Client: The target is a cupin domain-containing protein from Methanolobus: MKALKNDLPKTMESKELITREAEWGDMHVGYETYKQDSEWEPLHKGLPDDLCQCPHWGYLLKGRMKVKYKDHEETVNAGEAYYMEPGHVPFMEAGTELVEFSPMKEYKETMEVINRNFDLIQAKK
The starting nanobody, numbered sequentially along its chain, is: QVQLVESGGGLVQAGGSLRLSCGASGTDIRFNNMGWYRQASGKQRELVASITLGGRTNYADSVKGRFTISRDNAKNTVYLQMNSLKPEDTAVYYCKASVVRGGAGFIYWGQGTQVTVSS

Backbone model:
Amino acid sequence: MKALKNDLPKTMESKELITREAEWGDMHVGYETYKQDSEWEPLHKGLPDDLCQCPHWGYLLKGRMKVKYKDHEETVNAGEAYYMEPGHVPFMEAGTELVEFSPMKEYKETMEVINRNFDLIQAKK
Amino acid sequence: QVQLVESGGGLVQAGGSLRLSCGASGTDIRFNNMGWYRQASGKQRELVASITLGGRTNYADSVKGRFTISRDNAKNTVYLQMNSLKPEDTAVYYCKASVVRGGAGFIYWGQGTQVTVSS
Repeated sequence: MKALKNDLPKTMESKELITREAEWGDMHVGYETYKQDSEWEPLHKGLPDDLCQCPHWGYLLKGRMKVKYKDHEETVNAGEAYYMEPGHVPFMEAGTELVEFSPMKEYKETMEVINRNFDLIQAKK
Repeated sequence: QVQLVESGGGLVQAGGSLRLSCGASGTDIRFNNMGWYRQASGKQRELVASITLGGRTNYADSVKGRFTISRDNAKNTVYLQMNSLKPEDTAVYYCKASVVRGGAGFIYWGQGTQVTVSS
């Protein structure tokens, strides 16, 4: 099974980003285009150590991603394949484009908490 | 552009059943939190039922045991099965999608479908 970027269905398109996603086997496949800087940190509250425990494997096509761990950080630049270890918070710079693979089970567990945090923030408005 | 379209509302006698459908386009419900809300005339919109991308469900106390939220990922559709309907269930029912991507969050609402339960 294979896809060009445009063969993957869009699941979000906004001024901030475009996402295209599929489930291939037991893996989440995400193709992400960032038009603006992305900050995930406020949404990680309540995860173990307030960090994402879902591992990611990917390739950075354009731009730059910074990955914060508990005691260090790592920068991923265009043209690099990456393994994002459990216990991270990513930051994508505007102009970043990547493809990323994540185990569906851990992806759903992480995103359950992240979506709950977003819903809580919206309820206070 | 994400769109949600509700259907299946109508007039039903107390004790009856209805099934609401929410068809989604421009997103994949498999990767989103989905929910049903309702608004009775003169009242605030309230949560009825929700289902997370991981499949965890939540229900308002007033509908527990009577309503069931479910989804069919192949049809990109969320359902609300409403059994043992009461006049107090009369409301406009809205489908909601919460979409969090790239550290940003978005909320989408359908236009609503009327449910009227006669005594």
All structures and binding effects here come from computation, not measurement.

How does N33D rank against the starting design in predicted binding?

Consultant: Above it, so N33D becomes the incumbent. In CDR1, Asn33 rests against the target's helical Asn115. Asp33 keeps that contact and adds a hydrogen bond. A carboxylate is a good acceptor for an amide, which probably outweighs the nearby negative charge of the target's Asp119.

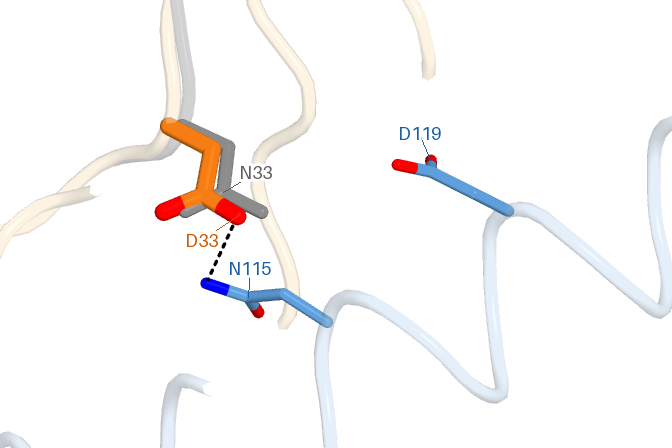
N33D beside the target's Asn115 and Asp119, with the old side chain gray, the new one orange and target residues blue. Each close-up shows one of several predicted models, with close polar atoms joined by dashes; the text counts only contacts that most of the models share.

Client: True or false: G103T is predicted to cost some binding.

Consultant: True, binding is lost. Gly103 in CDR3 only grazes the target's Glu39, Trp40 and Leu43. Threonine hydrogen-bonds to the target's Glu16 instead, while the binder's Thr27 loses its hold on the target's Thr11. The new bonds may come at the price of a shifted fit.

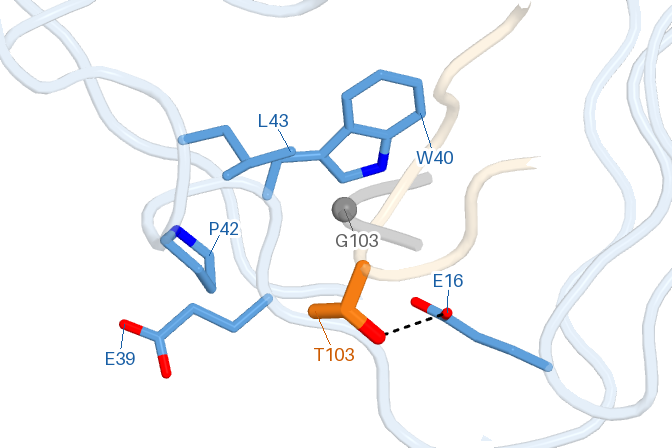
G103T with the target's Glu16, Glu39, Trp40 and Leu43.

Client: Is G54D expected to bind worse than the incumbent?

Consultant: Yes, far worse. The backbone of Gly54 in CDR2 hydrogen-bonds to the target's Glu112. Aspartate loses that bond and sets one negative charge beside another, and the binder's Thr52 also loses its bond to Glu112. Repulsion is the likely cause.

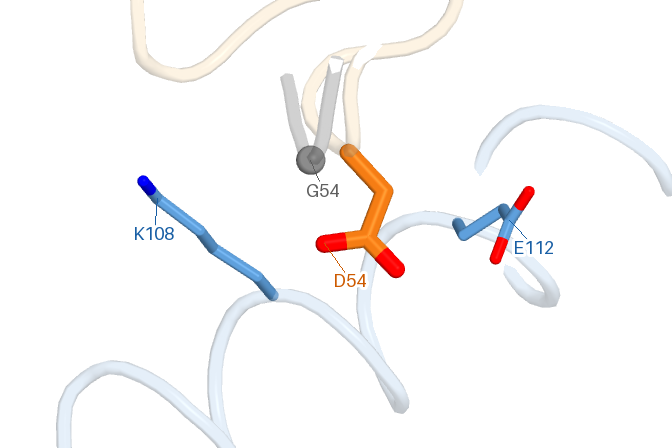
G54D with the target's Lys108 and Glu112.

Client: Does the prediction make R56N a help, a hindrance or neither?

Consultant: Neither, really, so Arg56 stays. This CDR2 arginine forms a salt bridge with the target's Glu112 but lies near its positive Arg116. Asparagine replaces the bridge with a hydrogen bond and removes the like-charge pairing, apparently an even trade.

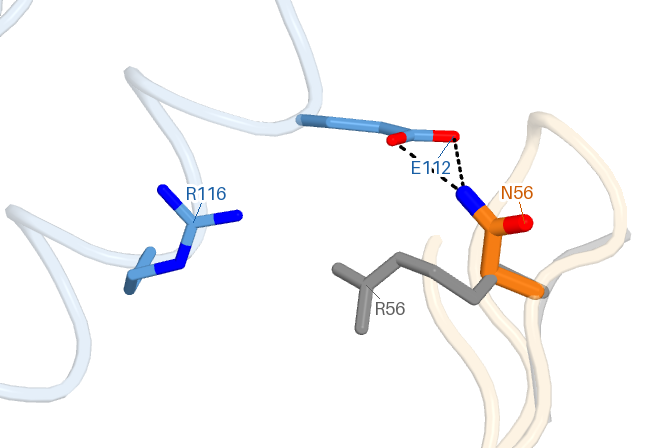
R56N with the target's Glu112 and Arg116.

Client: Where does G102D+G103W+G105A rank in predicted binding?

Consultant: Far below the incumbent. These three CDR3 glycines only brush the target, Gly102 and Gly103 around its Glu39 and Trp40, and Gly105 at its Phe118. The variant has no reliably modelled placement, so its contacts cannot explain the loss. The loop may need glycine's flexibility, but this round singles out no one change.

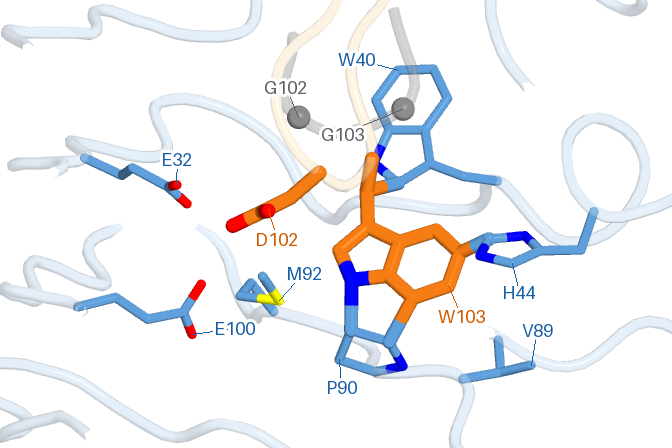
G102D+G103W with target residues including Trp40, His44 and Glu100.

Client: True or false: G105A alone weakens predicted binding.

Consultant: True, and by a lot. Alanine turns glycine's faint touch into packing against the target's Phe118, yet the binder's Thr27, Phe31 and Leu53 each lose a contact. Perhaps even a methyl group displaces the binder, or the loop needs a backbone shape that favors glycine. This change could suffice to explain the previous round, though that does not clear the other two.

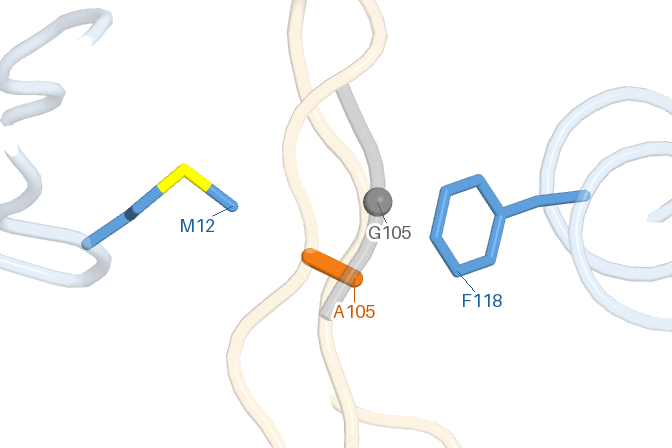
G105A with the target's Met12 and Phe118.

Client: Is V100L a weaker binder in the model?

Consultant: Yes, weaker. Val100 in CDR3 lies against the target's helical Ile114 and Phe118. Leucine keeps Phe118 but exchanges Ile114 for Trp40 and Leu43. Both side chains are hydrophobic, so shape probably decides, with compact valine fitting better.

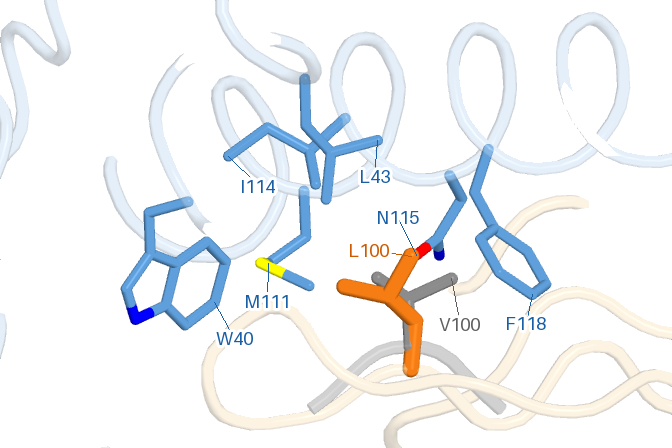
V100L with the target's Trp40, Leu43, Ile114 and Phe118.

Client: What is the computed verdict on R56L?

Consultant: A large hindrance. Leucine gives up arginine's salt bridge and hardly reaches the target's Glu112. Since asparagine holds level with a hydrogen bond, the binder's position 56 seems to need a polar partner for Glu112, charged or not.

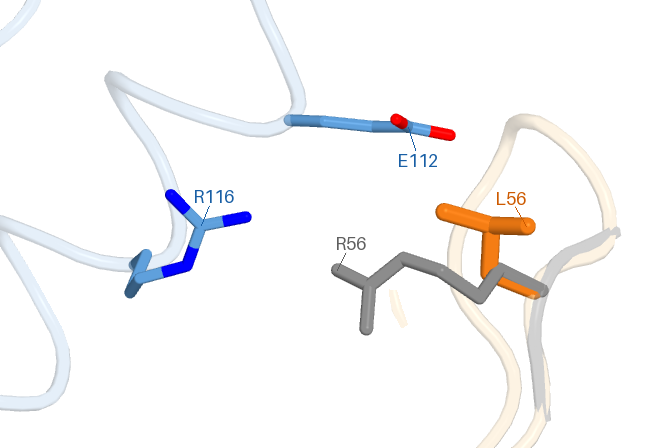
R56L with the target's Glu112 and Arg116.

Client: How does S98T compare with the incumbent in predicted binding?

Consultant: It ranks higher and is carried forward alongside N33D. Ser98 in CDR3 hydrogen-bonds to the target's Asp119. Threonine preserves the bond and also packs against the target's Asn115 and Asp119. Its extra methyl probably fills space along the helix while the hydroxyl keeps its job.

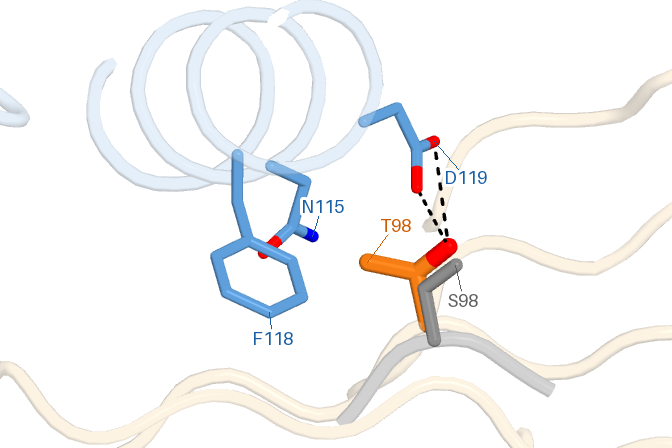
S98T with the target's Asn115, Phe118 and Asp119.

Client: True or false: the model has F31L losing binding.

Consultant: True, heavily. Phe31 in CDR1 spreads over the target's Glu21, Ala22, Glu23 and His28 on the strands, and its helical Met104. Leucine retains only Glu21, and the binder's Arg30 stops packing on the target's Glu23. A broad, flat ring seems to cover this patch as leucine cannot.

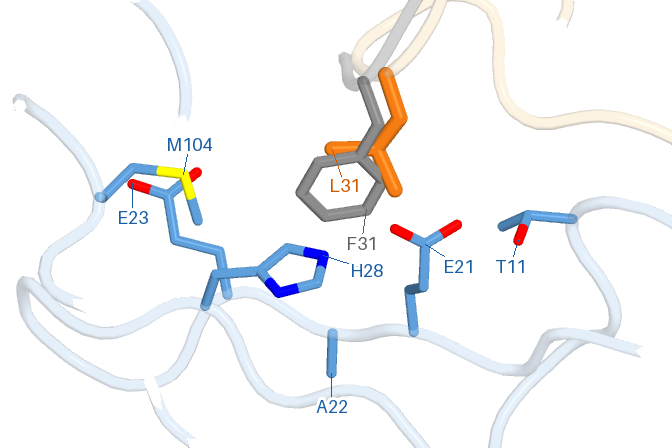
F31L with the target's Glu21, Ala22, Glu23, His28 and Met104.

Client: Is G55D+A104I+F106N predicted to bind worse?

Consultant: No, it's better, and all three changes join the incumbent. In CDR3, Ala104 touches only the target's Glu16, whereas Ile104 also reaches its Met12 and Glu39. Phe106 lies on the target's Met12 and Ser14, while Asn106 merely skims its Phe118. Position 55 in CDR2 has no consistent contact before or after. The binder's Gly102 also gains a backbone hydrogen bond with Glu39. Isoleucine may take over Met12 from phenylalanine, but the credit belongs to the set.

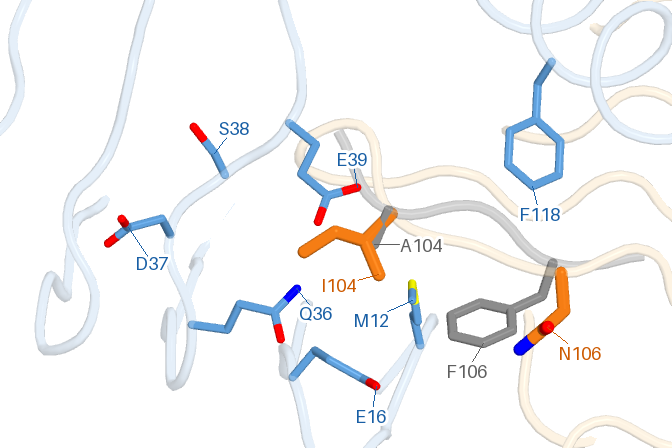
A104I+F106N with target residues including Met12, Glu16, Glu39 and Phe118.

Client: On this new incumbent, is F31L a predicted help, hindrance or neither?

Consultant: A large hindrance again. Leucine leaves phenylalanine's whole patch for the target's Tyr107 and Lys108. The binder's Thr27 and Asp33 also lose their hydrogen bonds to the target's Thr11 and Asn115. Losses in both backgrounds suggest that the ring anchors CDR1.

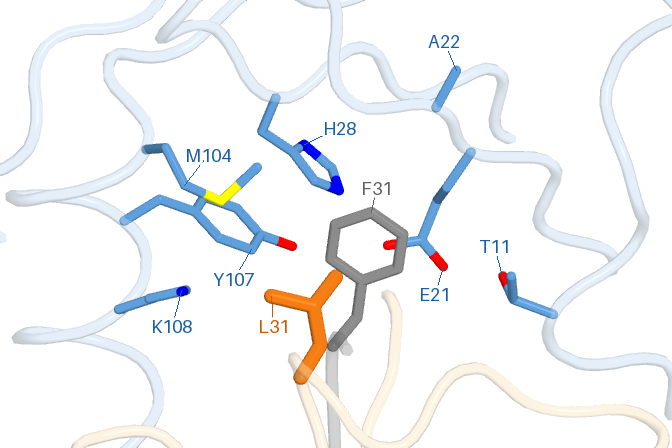
F31L with target residues including Glu21, His28, Tyr107 and Lys108.

Client: Where does the prediction place G103L?

Consultant: Level with the incumbent, so Gly103 stays. Where glycine makes only glancing contact, leucine packs on the target's Glu39, Pro42 and Leu43 and forms backbone hydrogen bonds with its Ser38 and Glu39. However, the binder's Arg101 stops packing on the target's Met12 and Glu21, so gains and losses may cancel. Size alone evidently does not explain threonine's earlier loss here.

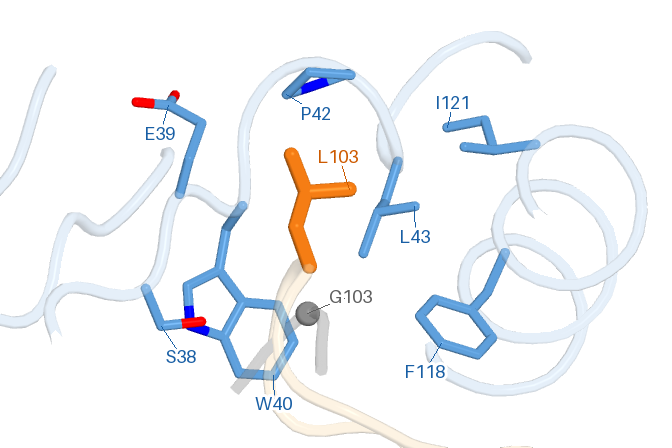
G103L with the target's Ser38, Glu39, Pro42 and Leu43.

Client: True or false: D33N is expected to give up binding.

Consultant: True, a great deal. Asparagine still touches the target's Asn115 but lacks aspartate's hydrogen bond, and the binder's Gly102 and Ile104 lose contacts with the target's Glu39. This reversal agrees with the first round and supports the inference that the carboxylate's bond matters.

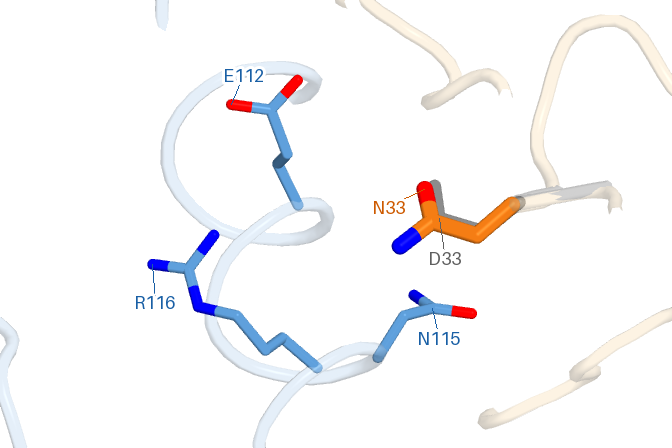
D33N with the target's Glu112, Asn115 and Arg116.

Client: Is F31K+G103E+I107Q worse in computed binding?

Consultant: Yes, far worse, with no trustworthy placement from which to read new contacts. It removes the ring of Phe31, puts an acid at a position near the target's Glu39, and makes polar the CDR3 residue Ile107, which rests on the target's Phe118, Asp119 and Gln122. Losing the ring is a plausible cause given F31L, but the three effects cannot be separated.

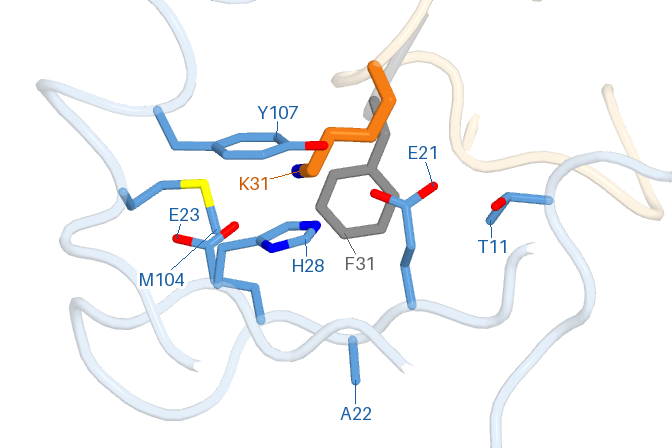
F31K with target residues including Glu21, Glu23, His28 and Met104.

Client: Which design is best overall?

Consultant: The one carrying N33D+G55D+S98T+A104I+F106N. It is predicted to bind far better than the start, and its interface is modelled with confidence.

Its sequence is: QVQLVESGGGLVQAGGSLRLSCGASGTDIRFNDMGWYRQASGKQRELVASITLGDRTNYADSVKGRFTISRDNAKNTVYLQMNSLKPEDTAVYYCKATVVRGGIGNIYWGQGTQVTVSS

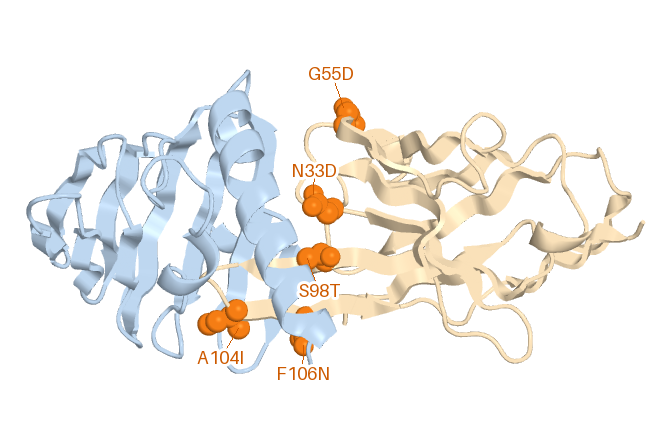
The final complex, with the target pale blue, the binder pale orange and side chains that differ from the start as orange spheres.

Client: What does this target want from a binder?

Consultant: The predictions favor an aromatic ring at binder position 31, over the target's strands around Glu21 and His28. Along the target's helix, they favor Asp33 bonding to Asn115, Thr98 bonding to and packing on Asp119, and compact Val100 against Phe118. The target's Glu112 is best met by the backbone of Gly54 and a polar side chain at 56, either arginine or asparagine.

In CDR3, the predictions favor keeping Gly105, and they favor Ile104 with Asn106, though only as a set with Asp55 in CDR2. The binder's Arg30, Arg101 and Lys96 form modelled salt bridges with the target's Glu23, Glu21 and Asp119 respectively, but no round tests them.

The predictions argue against an acid at binder position 54, leucine at 31, 56 or 100, threonine at 103, alanine at 105, and replacing the CDR3 glycines all at once. They tend to reward additions that preserve the existing anchors, since a new contact does little good when others are lost to make it.